Side-chain substitutions in a nanobody designed against a RelE/ParE family toxin

The target was a type II toxin-antitoxin system RelE/ParE family toxin from Chloroflexota.

Target sequence: MDDWEIESSPEVDAFIVDNAGLSDELIDAIETLKLTEGLPDIGAMEVEPNLFYWLTAGHIVIYRRVAEKKRVRLISIKPDD

Starting nanobody, numbered sequentially along the chain rather than by an antibody scheme: EVQLVESGGGLVQAGGFLRLSCELRGSTFIFYTMAWFRQAPGKEREFVAGMNWRGDTEEFVKGRFTISRDNAKSTVYLQMSSLKPEDTAIYFCARGGPNARFPSEGEYDYWGRGTQVTVSS

Predicted starting complex, target first:
Amino acid sequence: MDDWEIESSPEVDAFIVDNAGLSDELIDAIETLKLTEGLPDIGAMEVEPNLFYWLTAGHIVIYRRVAEKKRVRLISIKPDD
Amino acid sequence: EVQLVESGGGLVQAGGFLRLSCELRGSTFIFYTMAWFRQAPGKEREFVAGMNWRGDTEEFVKGRFTISRDNAKSTVYLQMSSLKPEDTAIYFCARGGPNARFPSEGEYDYWGRGTQVTVSS
């Protein structure tokens, strides 16, 4: 039986690597999506079906929730300016 | 489904070298701590080397074994040199959380089947 897991993309991976000194809190936050099944208690807005903008750890995390596969697909990460 | 697939094991003469590979499938790779453990017959499994998402490493067999990774291939490597018969074991790849402490087996949530390394004298 599959557990919820996070799928990334080359763009998101590059962001994490390029910002490694700032990314500890962000990675910890993103990991919690496995426990909340992509539905965090605060900060997330479903802007289209299964597409979320999530304000966390000083960033906007954009992701799709693919419940039938128990996956959170990270689309992009931007600083919260 | 999350899977860890080890390869590169085999029979090698003492003083030789091997490179083990471990591919993570079914999840992001870069967020996690990746580690190698080994278990010789009749012994407890022991930590060999680990690397976290920041690129920090720890190697139990200093000077002879080096851990590295290729993020594009979702693969972690163990470069083994100056091999000795006491290095003979099954080598396991494991995935742990972003903050997993390297030698702490309980902090790793997925394990490969292992690859046999045999070092002959």

All structures and binding outcomes here were computational estimates, and none was measured.

The starting nanobody served as the initial reference, and the first step substituted Y to Q at position 32, in CDR1. The tyrosine lay against target E31 and hydrogen-bonded to it. The predicted effect was negative, and the reference stayed. The variant could not be placed reliably on the target. Glutamine can also donate hydrogen bonds, so the ring's shape and rigidity may have mattered.

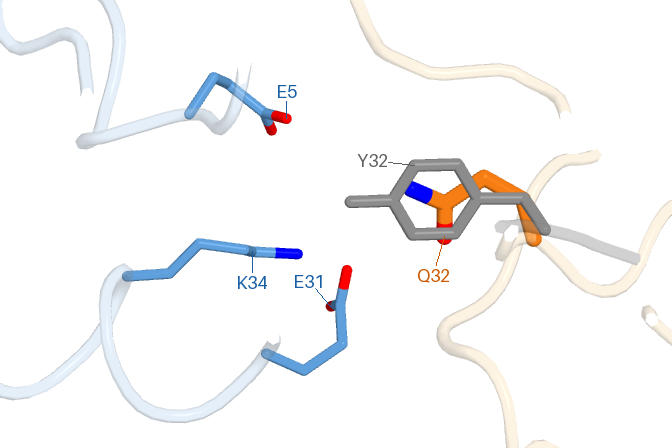
Y to Q at position 32 near target E5, E31 and K34, with the old side chain in gray, the new one in orange and target residues in blue. The close-ups each come from a single predicted structure, whose polar contacts are dashed; only those that persist from model to model count as bonds in the text.

The next step changed W to S at position 53, in CDR2, where the indole covered target A20, S23, D24 and I27. The modelled interaction got weaker, and tryptophan was retained. No dependable pose emerged, perhaps because serine was too small and polar to cover this partly nonpolar surface.

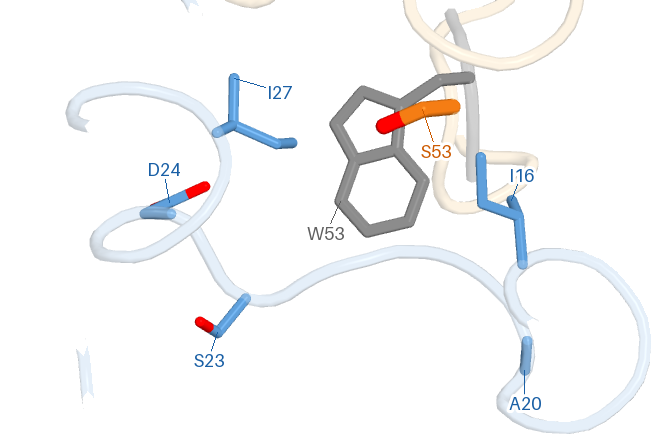
W to S at position 53, with target I16, A20, S23, D24 and I27.

In CDR3, N to R at position 99 replaced an asparagine that hydrogen-bonded to target D28. This was computed to be favorable, and the variant became the reference. R99 rested against target D24 and formed salt bridges with both D24 and D28. A long, positive side chain probably suited these acids, a helical turn apart. Elsewhere, binder T28 gained contacts with target E7 and S8, and binder R54 bonded to the backbone of target L22, while binder W53 lost target S23 and D24.

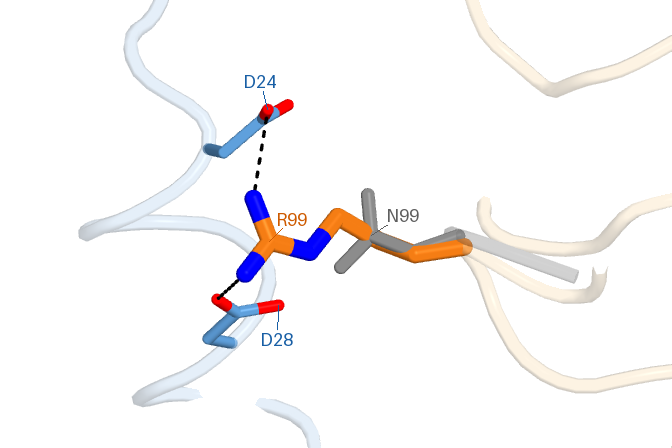
N to R at position 99, with target D24 and D28.

Then came T to L at position 28, in CDR1. The threonine made a backbone-to-backbone hydrogen bond with target I6, touched I6 and E7, and hydrogen-bonded to S8. By the model, the variant was far less likely to bind, and it was dropped. Its placement was uncertain, but leucine lacks a hydroxyl and may have been too bulky so close to the target strand.

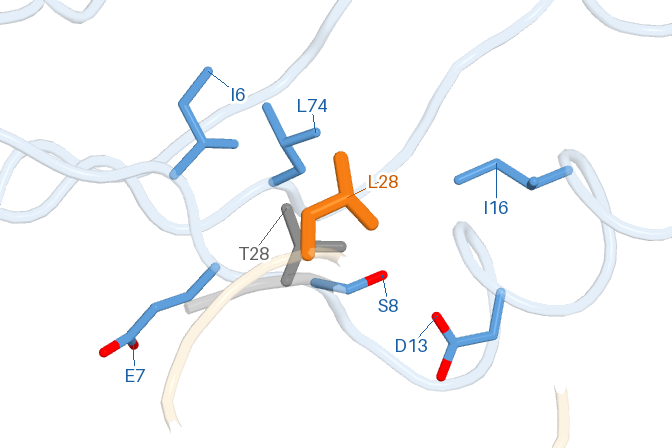
T to L at position 28, with target I6, E7, S8, D13, I16 and L74.

Another step substituted Y to P at position 32, where the tyrosine still leaned on and bonded to target E31. The result was inferior by the score and was not kept. Proline made no consistent contact, and nearby binder S27 lost target E5 while binder T28 lost E7 and S8. Besides removing the phenol, proline may have distorted the loop.

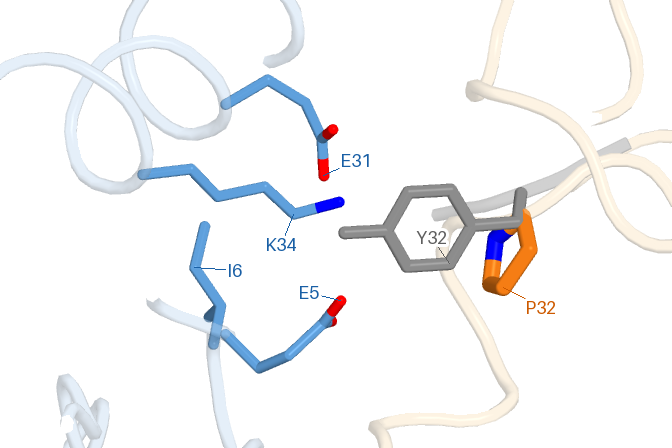
Y to P at position 32, with target E5, I6, E31 and K34.

The following step combined T to S at position 28 with F to L at position 31, both in CDR1. T28 lay along target I6, E7 and S8, and F31 contacted the target's nonpolar I16, I27, I30 and L74. The predicted effect was strongly positive, and both substitutions entered the reference. S28 kept the hydrogen bonds to I6 and S8 and the contact with E7, though it no longer packed against I6. L31 touched target I6 and I16, and binder Y110 gained a hydrogen bond to target E5. Smaller side chains may have let the loop settle better, but this step could not divide the credit.

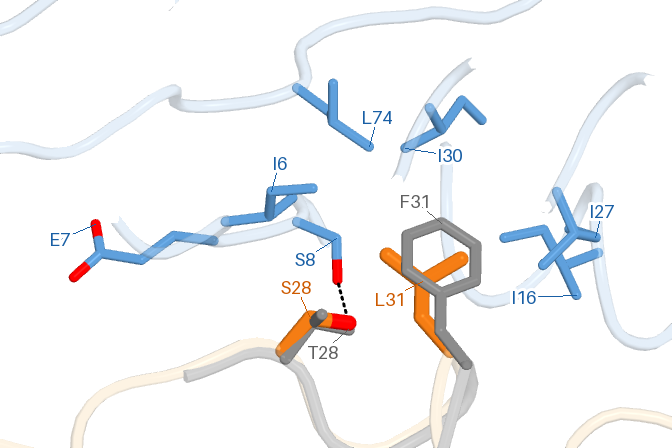
F to L at position 31 and T to S at position 28, with target I6, E7, S8, I16, I27, I30 and L74.

Next, Y to M at position 32 was paired with P to F at position 98, in CDR3. Y32 bonded to target E31, and P98 sat against target I27 and E31. The pair was computed to be highly unfavorable and was discarded. The model gave no trustworthy arrangement. Losing the tyrosine hydroxyl or trading a compact, rigid proline for a large ring could each have contributed.

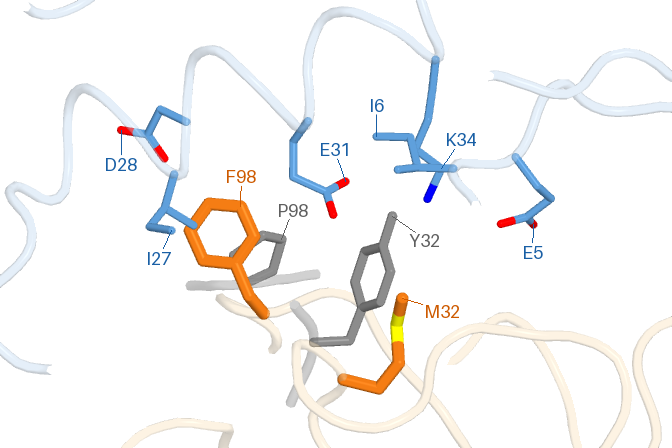
P to F at position 98 and Y to M at position 32, with target E5, I6, I27, D28, E31 and K34.

S to G at position 27, in CDR1, was tried with R to Y at position 54, in CDR2. S27 touched target E5, while R54 formed a salt bridge with target D24 and hydrogen bonds to the backbone of A20 and L22. The modelled interaction became much weaker, so the reference stood. No reliable pose was found. Tyrosine could not supply arginine's charge, and glycine may have loosened CDR1, but their effects were not separated.

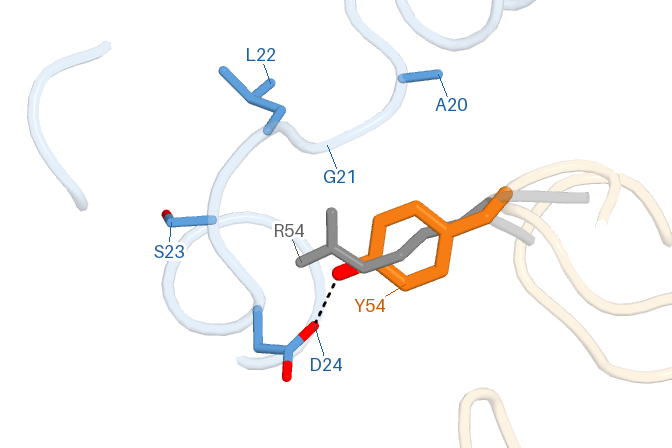
R to Y at position 54, with target A20, G21, L22, S23 and D24.

A further step made S to D at position 104, a CDR3 site with no persistent target contact. The predicted effect was about neutral, and serine stayed. Aspartate also made no lasting contact, so its charge was probably too far from the target to matter.

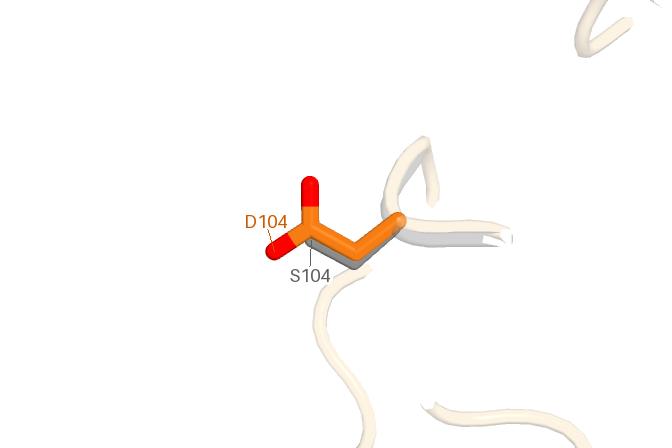
S to D at position 104, with no target residue near enough to be drawn.

I to L at position 30, in CDR1, came together with R to L at position 99. Binder I30 nestled against target D13, I16 and V17, and R99 paired with target D24 and D28. This variant was far inferior by the score and was set aside. It could not be positioned with confidence. Leucine at 99 could form no salt bridges, a plausible cause, although the altered branching at 30 may also have counted.

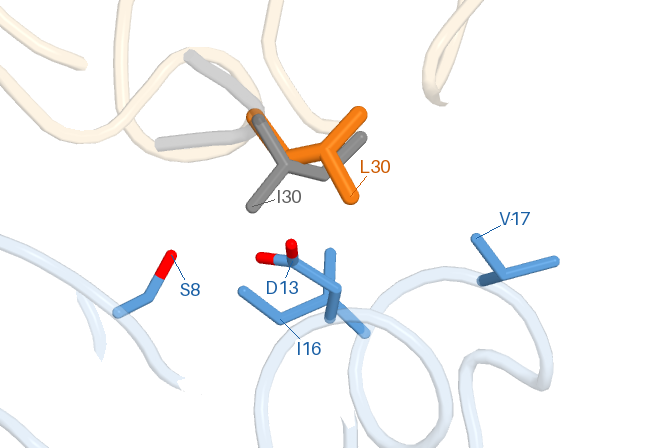
I to L at position 30, with target S8, D13, I16 and V17.

The subsequent step joined S to A at position 28 with R to Q at position 54. S28 hydrogen-bonded to target I6 and S8, and R54 engaged target D24 and the backbone of A20 and L22. The model rated the variant less likely to bind, and neither substitution was carried forward. A28 kept the backbone bond to I6 and touched I6 and E7, but lost the bond to S8. Q54 touched and bonded to A20, without the L22 bond or the salt bridge, and binder W53 traded target L22 for A20. Either site's lost polar contacts could have explained the decline.

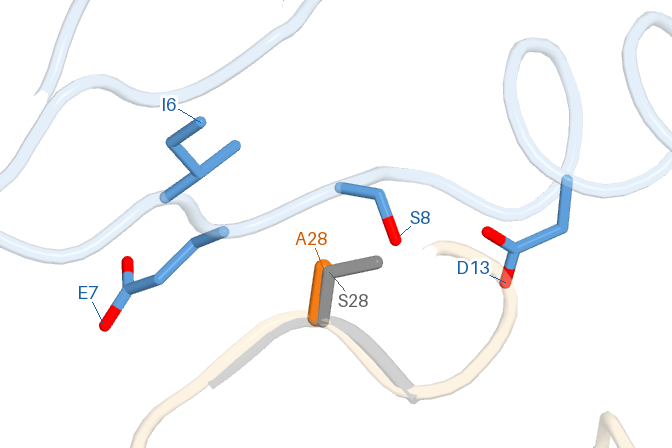
S to A at position 28, with target I6, E7, S8 and D13.

In CDR1, G to L at position 26 replaced a glycine whose backbone hydrogen-bonded to target R71. The substitution was computed to be unfavorable, and glycine remained. L26 kept that bond but added no contact, and binder S27 lost target E5. The loop may have needed a backbone shape that glycine adopts more easily.

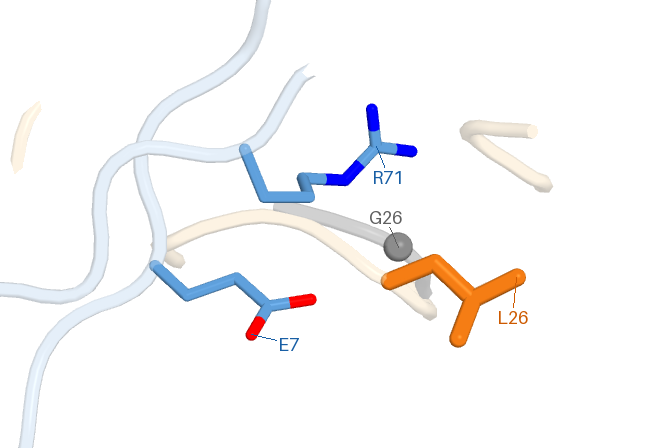
G to L at position 26, with target E7 and R71.

W to L at position 53 followed, with the tryptophan by then resting on target I16, L22 and I27. The modelled interaction got stronger, and this design became the reference. L53 kept those contacts and added target G21. Binder R54 came to lie against target A20, while binder S27 lost target E5 and binder L31 lost target I16. Taken with the earlier serine result, this suggested that the site needed nonpolar bulk, with leucine fitting more easily than an indole.

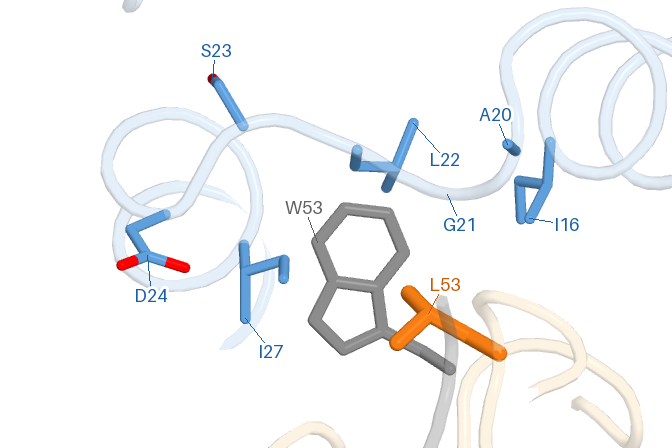
W to L at position 53, with target I16, A20, G21, L22, S23, D24 and I27.

The next substitution was S to T at position 28, where serine bonded to target I6 and S8 and touched E7. Its predicted effect was negative, so serine was kept. Threonine preserved these contacts and also packed against I6, and binder L53 and R54 gained hydrogen bonds to target N19. However, binder L31 lost target I6, and L53 lost target G21 and L22. The extra methyl may have displaced L31 from I6. This suggested that serine had contributed to the earlier paired gain, though the effect of L31 alone remained unknown.

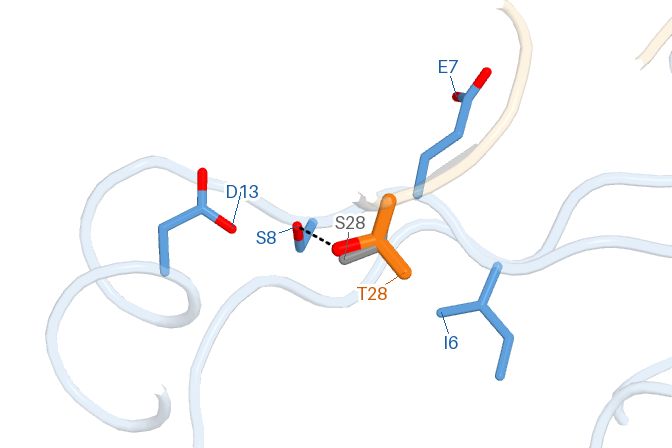
S to T at position 28, with target I6, E7, S8 and D13.

S to A at position 27 altered a serine that now only grazed target E5, I6 and E7. Alanine was inferior by the score and was not adopted. It rested against E5, as did binder Y110, and binder L31 regained target I16. Meanwhile binder S28 lost target E7, L31 lost I6, and L53 lost G21. These mixed shifts did not clearly explain the outcome.

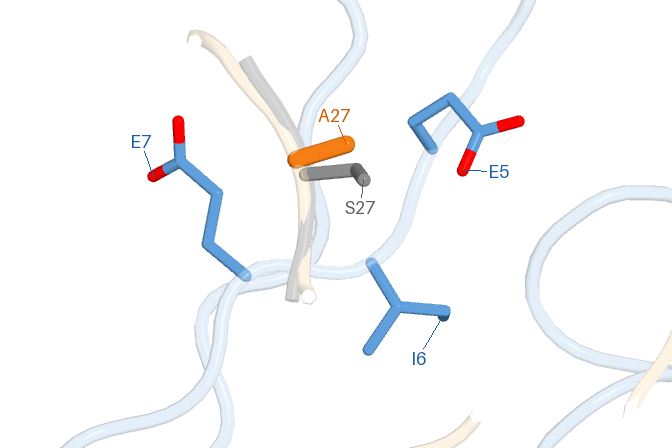
S to A at position 27, with target E5, I6 and E7.

S to L at position 27 placed a larger side chain where the same serine brushed target E5, I6 and E7. By the model, binding became much less likely, and the reference was unchanged. L27 and binder Y110 lay against target E5, and binder L31 regained target I16. The binder's framework residues E1 and V2 lost target D2 and E5, respectively, and L53 lost target G21. As with alanine, a nonpolar group may have suited this acidic strand poorly, with the added bulk perhaps displacing the nanobody's N-terminus.

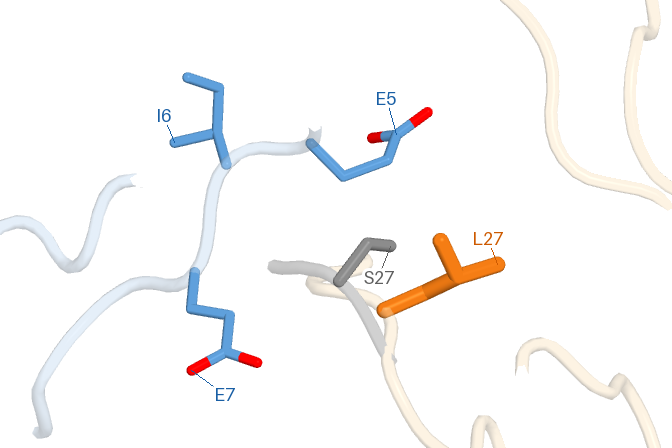
S to L at position 27, with target E5, I6 and E7.

The best design overall carried T to S at position 28, F to L at position 31, W to L at position 53 and N to R at position 99. It was far superior to the start by the score, and its interface was predicted with confidence.

Final nanobody: EVQLVESGGGLVQAGGFLRLSCELRGSSFILYTMAWFRQAPGKEREFVAGMNLRGDTEEFVKGRFTISRDNAKSTVYLQMSSLKPEDTAIYFCARGGPRARFPSEGEYDYWGRGTQVTVSS

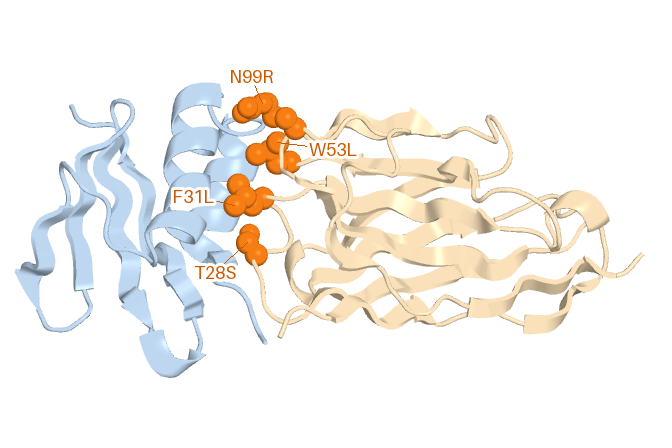
The whole final complex, with the target in pale blue, the nanobody in pale orange and side chains that differ from the start as orange spheres.

Along the target's E5 to S8 strand, the predictions favored small binder residues: G26, S27 and especially S28, which kept hydrogen bonds to I6 and S8 with little bulk. Over the nonpolar surface around target I6, I16, V17, L22 and I27, they favored the aliphatic binder residues I30, L31 and L53, although only position 53 was tested alone.

At the target's acidic D24 and D28, the predictions favored arginine at binder position 99 and, on evidence from paired substitutions only, at 54. Binder Y32, bonded to target E31 and K34, was preferred to every replacement tried, with P98 also resting on E31. Binder R95 and Y110 engaged target E5 but were never varied. The predictions argued against leucine at binder positions 26 to 28, a tiny polar residue at 53, replacing Y32, and removing positive charge opposite D24 and D28.